How does a binder grip a surface that is part grease and part exposed backbone? This site, on an ArsR family transcriptional regulator from Haloferax, sets nonpolar helical side chains beside a loop whose polar groups need partners once water is displaced. Our binder is a nanobody, numbered sequentially along its chain rather than by an antibody scheme. All structures and binding effects here are computed, and none has been tested by experiment.

Target: MTSNMSGEPHTARSDRESLDQLFALLSHHYRRQILVLLAASNPRTVDAVTQVCLGSREGGREEERIRIGLHHVHLPKLEAEGYLEWDQTTDTIRRGQDFEAIEPALELLTAHPDALPGTWP

Starting nanobody: EVQLQASGGGLVQPGGSLRLSCAASGIDFRFDTMSWYRQAPGKQREVVATIPLVGGKKYQDSVEGRFTISRDMAKNTVYLQMNSLKPEDTAVYFCNAQLEDLDVTEYWGQGTQVTVSS

Here is the predicted structure of the unmutated complex.
């Protein structure tokens, strides 16, 4: 590699850093739920994702908080890592170019949720 | 074409057990929610148990503790384990699957008869 040290973040990223990033993204239950939903069916509307994240809770204020978090925190984080593509015009999400890299891990955890403390996703 | 194939019904004595299965075919995706419904003669169809992809299982009060819904994601199949069966559980049991999106799509399987009789 000739003179590439100053400008290429991808060439500086190790396998360890990639795994750390994955676990950081999985540290929030809404991001886990988004990824599991995309693994199950692609594409999804943000409306459908919001209803799943809301669950059996009453809508209104709580639903609005979820929508705000999705738009400002969770969807941008997942999109930045290439796990989803977010079309804000139609407010839909689809699997991103790097989704295949994490899909086996998602399937493993979904098939074996009792291997984890607490609830998956 | 999407198909839900329900099986496992039959005639059992009170206190007996049955396990219903419902396999989904003709799809390359997984549903958000799968459920079992039942319809007794002369009554409206009612939900018995629901298992969502995200969230907890839910049961009708009259079956909680006796029935267990479960799901095999790899086989795209939902099960209903029915223990301590009573005559009032006699009904045609239907599986149902939903995908939450713009035009929520709902699918029904054909029913399987469960009869609990002495």
């Amino acid at each position: 590699m000739t003179s590439n040290m100053s400008g290429e973040p991808h060439t500086a990223r190790s396998d360890r850093e990639s795994l750390d990033q994955l676990f950081a993204l999985l540290s929030h239950h809404y991001r886990r739920q988004i990824l599991v939903l995309l693994a199950a069916s692609n594409p999804r509307t943000v409306d459908a994702v919001t209803q799943v994240c809301l669950g059996s809770r009453e809508g209104g204020r709580e639903e609005e908080r979820i929508r705000i978090g999705l738009h400002h925190v969770h969807l941008p984080k997942l999109e930045a890592e290439g796990y989803l593509e977010w079309d804000q015009t139609t407010d839909t999400i689809r699997r991103g170019q790097d989704f295949e890299a994490i899909e086996p891990a998602l399937e493993l955890l979904t098939a074996h949720p009792d291997a984890l403390p607490g609830t998956w996703p | 074409e999407v198909q839900l194939q329900a099986s496992g019904g039959g005639l059992v004595q009170p206190g007996g057990s049955l396990r219903l299965s419902c396999a989904a075919s003709g799809i390359d995706f997984r549903f958000d929610t799968m459920s079992w419904y039942r319809q007794a003669p002369g009554k409206q169809r009612e939900v018995v148990a629901t298992i969502p992809l995200v969230g907890g299982k839910k049961y009708q009060d009259s079956v909680e503790g006796r029935f267990t819904i479960s799901r095999d994601m790899a086989k795209n199949t939902v099960y209903l384990q029915m223990n301590s069966l009573k005559p009032e559980d006699t009904a045609v049991y239907f599986c149902n699957a939903q995908l939450e999106d713009l035009d929520v799509t709902e699918y029904w399987g054909q029913g399987t008869q469960v009869t609990v009789s002495s």

Each step edits the parent, the best nanobody so far, and is judged against it.

What happens with Phe29Thr, Arg30Met and Lys58Tyr together? In CDR1, Phe29 rests on target Ser41, while Arg30 lies against target Ala40, their backbones hydrogen bonded. Lys58, in CDR2, grazes target Ser56.

Prediction: Binding diminishes. No reliable pose emerges, and we cannot single out one edit.

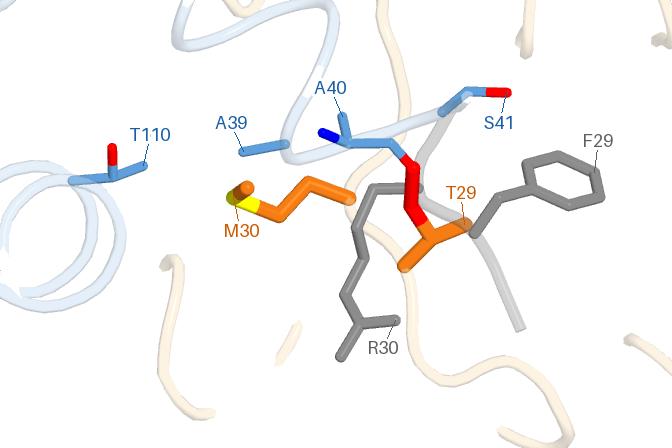
Phe29Thr and Arg30Met near target Ala40 and Ser41, with old side chains gray, new ones orange and target residues blue. Here and below, any dashes link polar atoms that lie close in one sampled model; some don't hold up in repeat predictions, and the text doesn't count them.

How about Arg30Asp, Leu53Pro and Asp101Ser? Arg30 meets target Ala40, CDR2's Leu53 covers target Val36 and Leu37, and CDR3's Asp101 hydrogen bonds to target Thr45, including its backbone.

Prediction: The trio diminishes binding and leaves the pose uncertain. A charge reversal or a proline could each disturb a loop, but their effects are entangled.

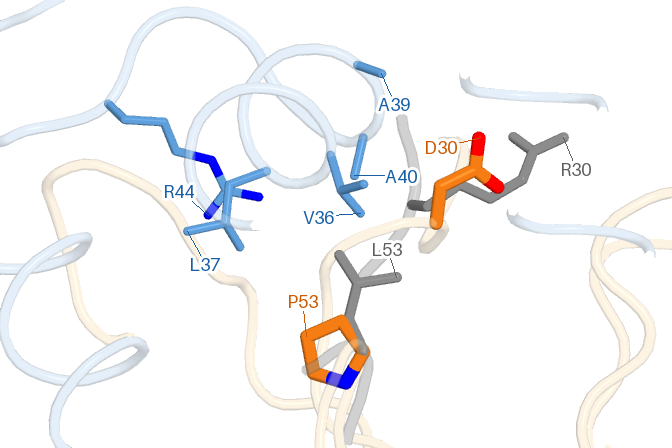
Leu53Pro and Arg30Asp, overlaid on the parent's pose, near target Val36, Leu37 and Ala40.

Asp32, in CDR1, forms a salt bridge with target Arg44. What does Asp32Glu do?

Prediction: Binding is diminished, with no dependable pose. The charge is unchanged, so the extra methylene may misplace the carboxylate.

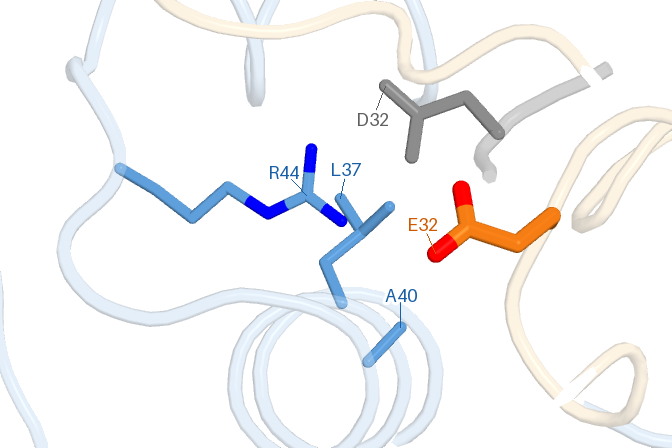
Asp32Glu near target Leu37, Ala40 and Arg44.

And Phe29Val alone, replacing the ring that rests on target Ser41?

Prediction: This diminishes binding, and the nanobody finds no convincing placement. The ring may help support this particular arrangement.

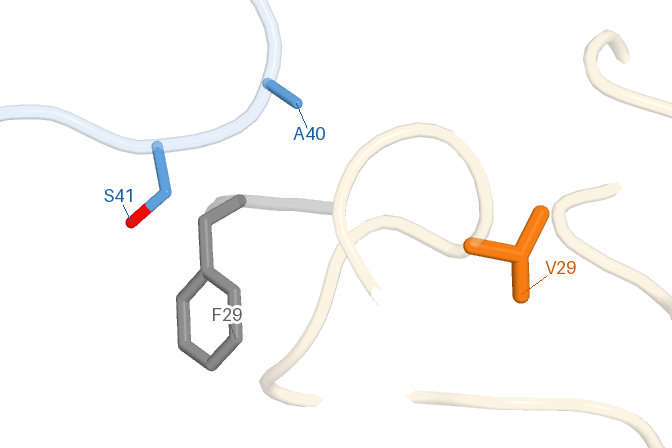
Phe29Val, overlaid on the parent's pose, beside target Ala40 and Ser41.

What follows from Arg30His, where arginine touches target Ala40 and bonds to it through the backbone?

Prediction: Binding is essentially unchanged, and the parent stays. Histidine keeps both contacts, plausibly because neither needs arginine's tip, though Asp101 loses one hydrogen bond to target Thr45.

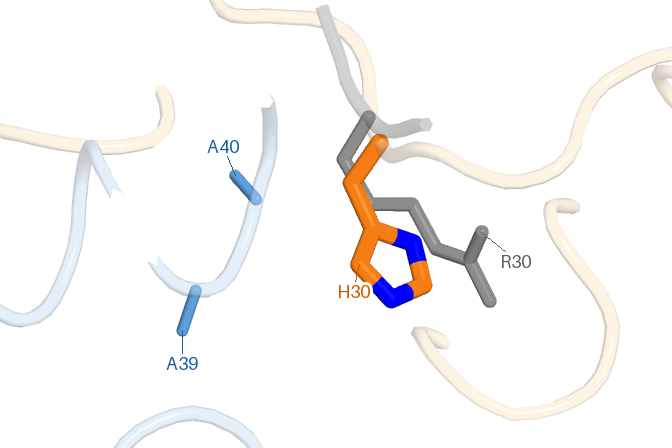
Arg30His beside target Ala39 and Ala40.

Suppose we try Asp32Gln, at the salt bridge to target Arg44?

Prediction: Binding diminishes and the pose is unresolved. Glutamine is both longer and neutral, and either could spoil the pairing.

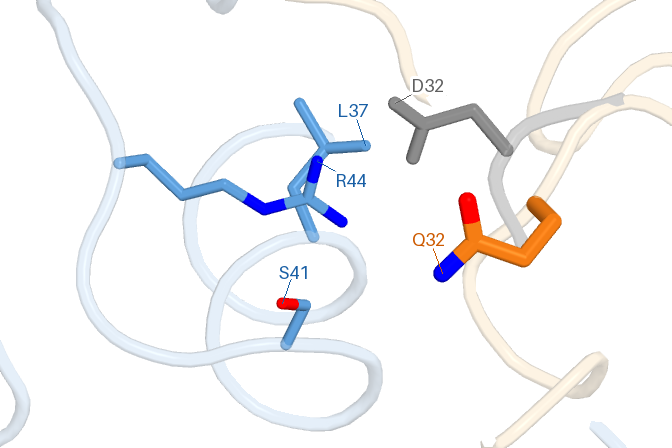
Asp32Gln, overlaid on the parent's pose, near target Leu37, Ser41 and Arg44.

What of Arg30Trp, Val54Thr and Leu102His? Arg30 contacts target Ala40, CDR2's Val54 nestles among target Gln33, Leu37, Val52 and Pro121, and CDR3's Leu102 leans on target Thr45.

Prediction: Together they diminish binding, giving no trustworthy pose. A hydroxyl in Val54's largely nonpolar surroundings is one suspect, although it is never tried alone.

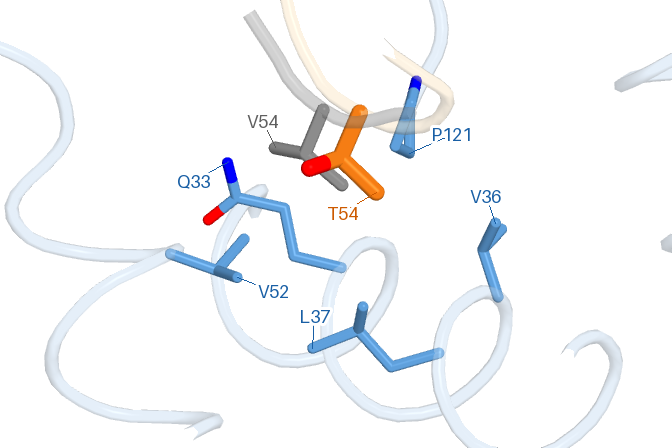
Val54Thr among target Gln33, Leu37, Val52 and Pro121.

Where do Asp32Gln, Leu99Pro and Asp101Trp lead? Asp32 pairs with target Arg44, CDR3's Leu99 brushes target Ser41 and Arg44, and Asp101 bonds to target Thr45.

Prediction: Diminished binding, without a settled pose. Asp32Gln already does that alone, so we learn little about its companions.

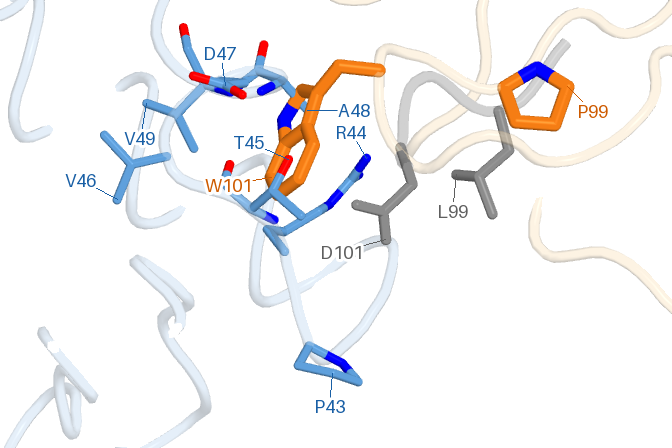
Asp101Trp and Leu99Pro, overlaid on the parent's pose, near target Pro43, Arg44 and Thr45.

What does Asp101Ser do by itself, where aspartate hydrogen bonds to target Thr45?

Prediction: It boosts binding, and this becomes the parent. The pose shifts, and Ser101 bonds to the backbone of target Asn42 and Pro43. Arg30 leaves target Ala40 for a salt bridge with target Glu107, framework Met73 gains target Ala111, and Leu99 takes over from Phe29 against target Ser41. A small, neutral hydroxyl probably suits backbone carbonyls that would repel aspartate. The earlier setback involving this edit therefore likely came from Arg30Asp, Leu53Pro or both.

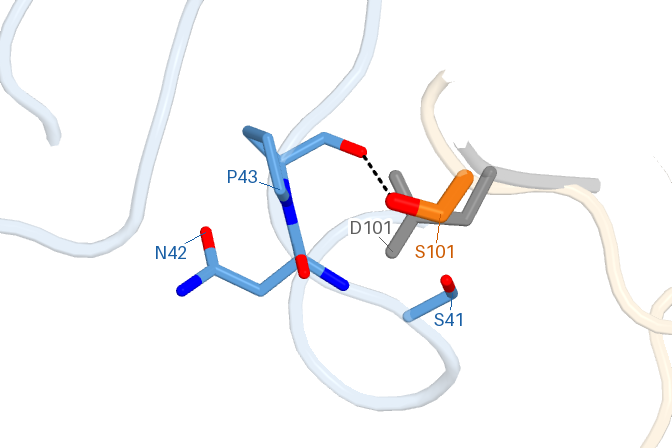
Asp101Ser near target Ser41, Asn42 and Pro43, with the earlier binder overlaid on the new pose.

How do Phe29Ser, Lys58Thr and Glu100Gln fare? Phe29 now only skims target Ala40, Lys58 has no lasting contact, and the backbone of CDR3's Glu100 bonds to target Ser41 and Arg44.

Prediction: Binding gets a boost, and all three carry forward. Ser29 lightly touches target Ala40 and Ser41, Thr58 stays clear, Gln100 keeps only the Arg44 bond, and Leu99 loses its packing on Ser41. These contacts do not explain the gain, though the shifted pose apparently can spare the ring.

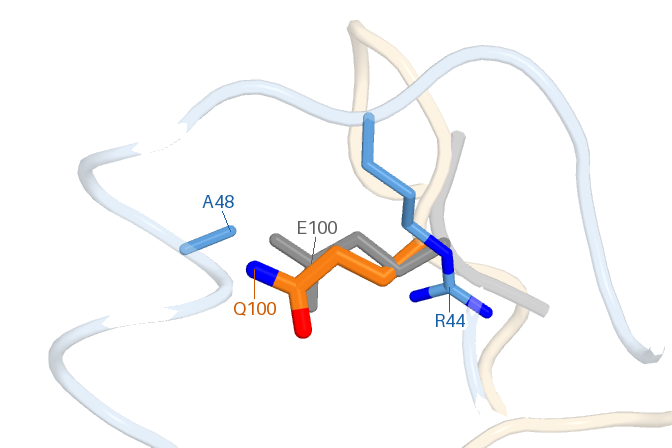
Glu100Gln near target Arg44 and Ala48.

Now what about Val54Asn, Ser101Gln and Leu102Val? Val54 fills the patch around target Leu37 and Val52, Ser101 bonds to target Pro43's backbone, and Leu102 lies against that proline.

Prediction: Binding diminishes sharply, and no credible pose remains. Polarity at 54 and extra length at 101 are both plausible causes.

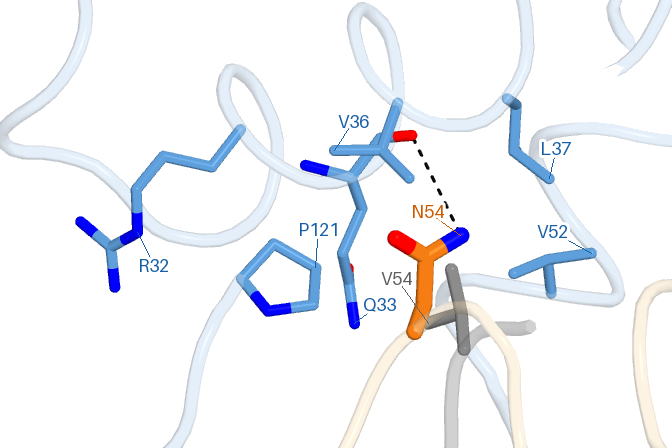
Val54Asn among target Gln33, Leu37, Val52 and Pro121.

Consider Ser29Thr, Ser101Thr and Leu102Phe. Ser29 grazes target Ala40 and Ser41, while Ser101 bonds to target Pro43 and Leu102 rests on it. What results?

Prediction: The set diminishes binding. Thr29 bonds to target Ala40's backbone, Phe102 spreads over target Pro43, Thr45 and Thr92, and Arg30 reaches target Thr110. Yet Thr101 only brushes the loop, and its lost hydrogen bond may outweigh those additions.

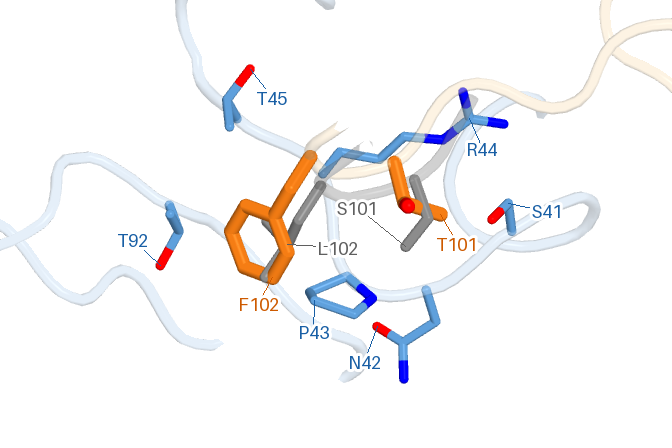
Leu102Phe and Ser101Thr near target Pro43, Thr45 and Thr92.

What if Ser101Leu alone replaces the serine bonded to target Pro43's backbone?

Prediction: Binding is greatly diminished. Leucine settles against target Ser41, but its side chain cannot donate a hydrogen bond, and packing seems a poor substitute.

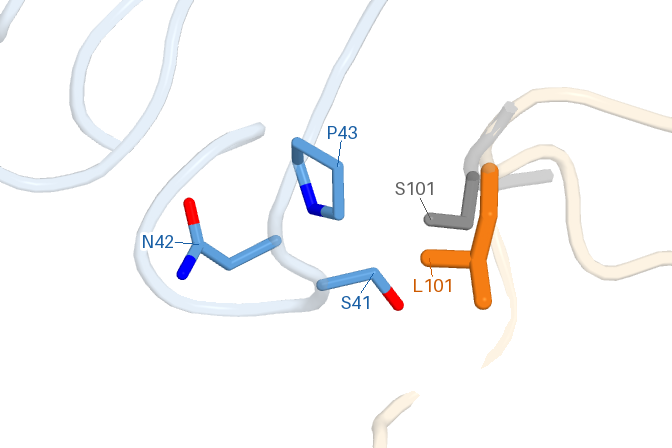
Ser101Leu beside target Ser41, Asn42 and Pro43.

Asp32 still pairs with target Arg44. How does Asp32Asn compare?

Prediction: It diminishes binding severely, leaving no clear pose. Asparagine is nearly aspartate's size, which suggests that the charge itself matters.

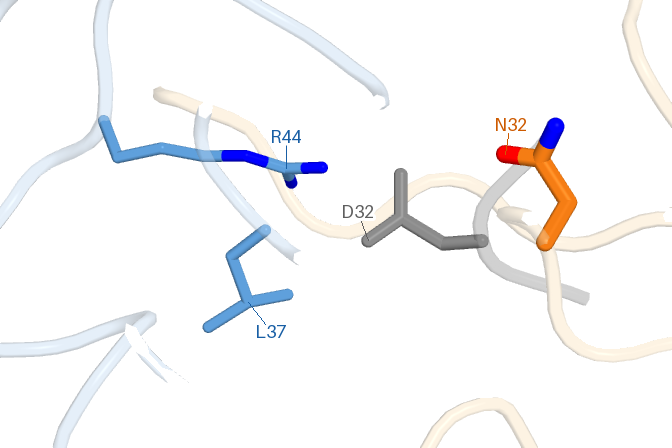
Asp32Asn near target Leu37 and Arg44.

What comes of Pro52Glu, Thr58Lys and Gln100Glu? The nanobody's Pro52 and Thr58, both in CDR2, make no persistent contact, and Gln100's backbone bonds to target Arg44.

Prediction: They boost binding and give us a new parent. Glu52 and Lys58 stay clear of the target, Glu100 keeps the bond, and Arg30 gains packing on target Thr110. Altered loop flexibility or a negative charge near Arg44 might help, but no edit is isolated.

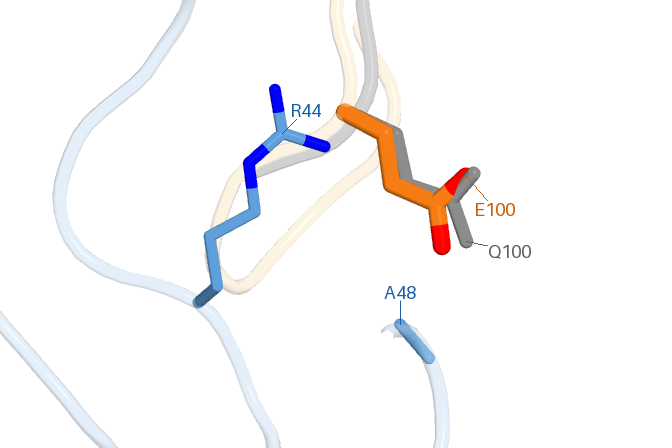
Gln100Glu near target Arg44 and Ala48.

And Ser101Phe, at the hydrogen bond to target Pro43's backbone?

Prediction: Binding diminishes steeply, and the pose becomes indeterminate. The ring lacks a hydroxyl and probably crowds the loop.

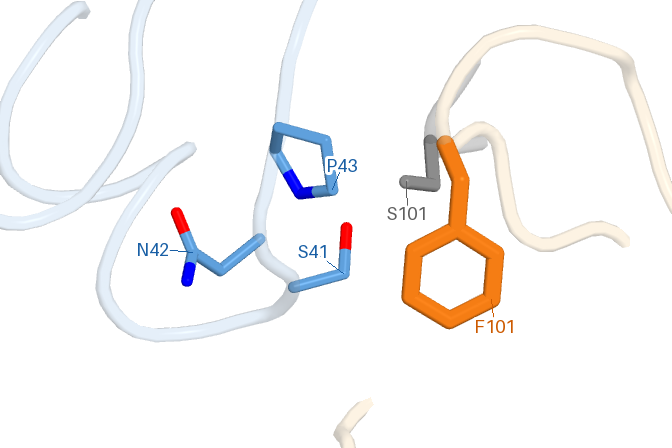
Ser101Phe beside target Ser41, Asn42 and Pro43.

What does Asp32Glu do in this parent, where aspartate still bridges to target Arg44?

Prediction: Binding is heavily diminished. The salt bridge survives, and Glu100 even adds a backbone bond to target Ser41, so the contacts do not account for the loss. Perhaps the longer side chain pairs only under strain.

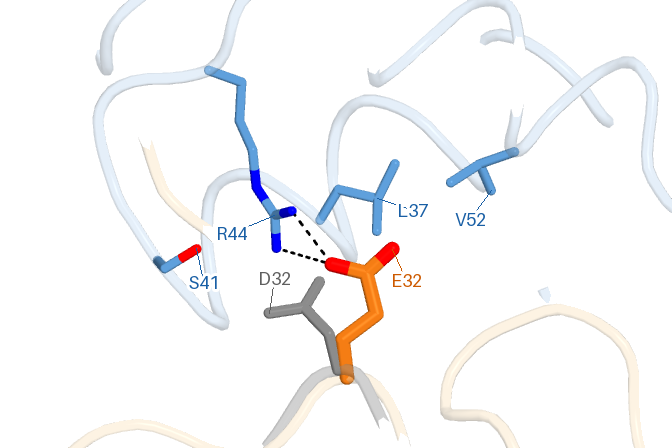
Asp32Glu near target Leu37, Ser41, Arg44 and Val52.

The best design overall comes from the Pro52Glu, Thr58Lys and Gln100Glu step. Two of those restore original residues, leaving Phe29Ser, Pro52Glu and Asp101Ser as the net edits. It is predicted to bind far better than the start, with moderate confidence in the modelled interface.

Final nanobody: EVQLQASGGGLVQPGGSLRLSCAASGIDSRFDTMSWYRQAPGKQREVVATIELVGGKKYQDSVEGRFTISRDMAKNTVYLQMNSLKPEDTAVYFCNAQLESLDVTEYWGQGTQVTVSS

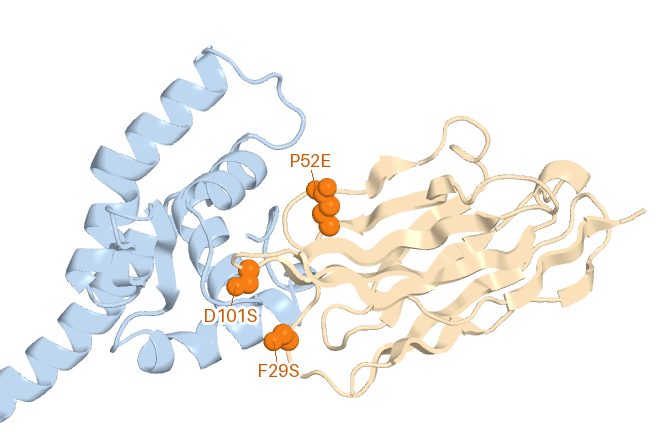
The whole final complex, target pale blue and nanobody pale orange, with side chains that differ from the start as orange spheres.

So what does this target want? The predictions favor aspartate at nanobody position 32, with both its charge and its short reach, opposite target Arg44. At 101 they favor serine, a small donor for target Pro43's backbone. Around these, the best model has nonpolar Leu53 on target Val36, Val54 in the Leu37 and Val52 patch, and Leu102 on Pro43. Its Arg30 pairs with target Glu107 and joins Met73 on Thr110, while Ser29 bonds to target Ala40's backbone and Glu100's backbone bonds to Arg44.

The predictions argue against lengthening or neutralizing Asp32, against bulk at 101 and, more tentatively because those edits came in groups, against polarity at 54. They also caution that added contacts need not mean a better design.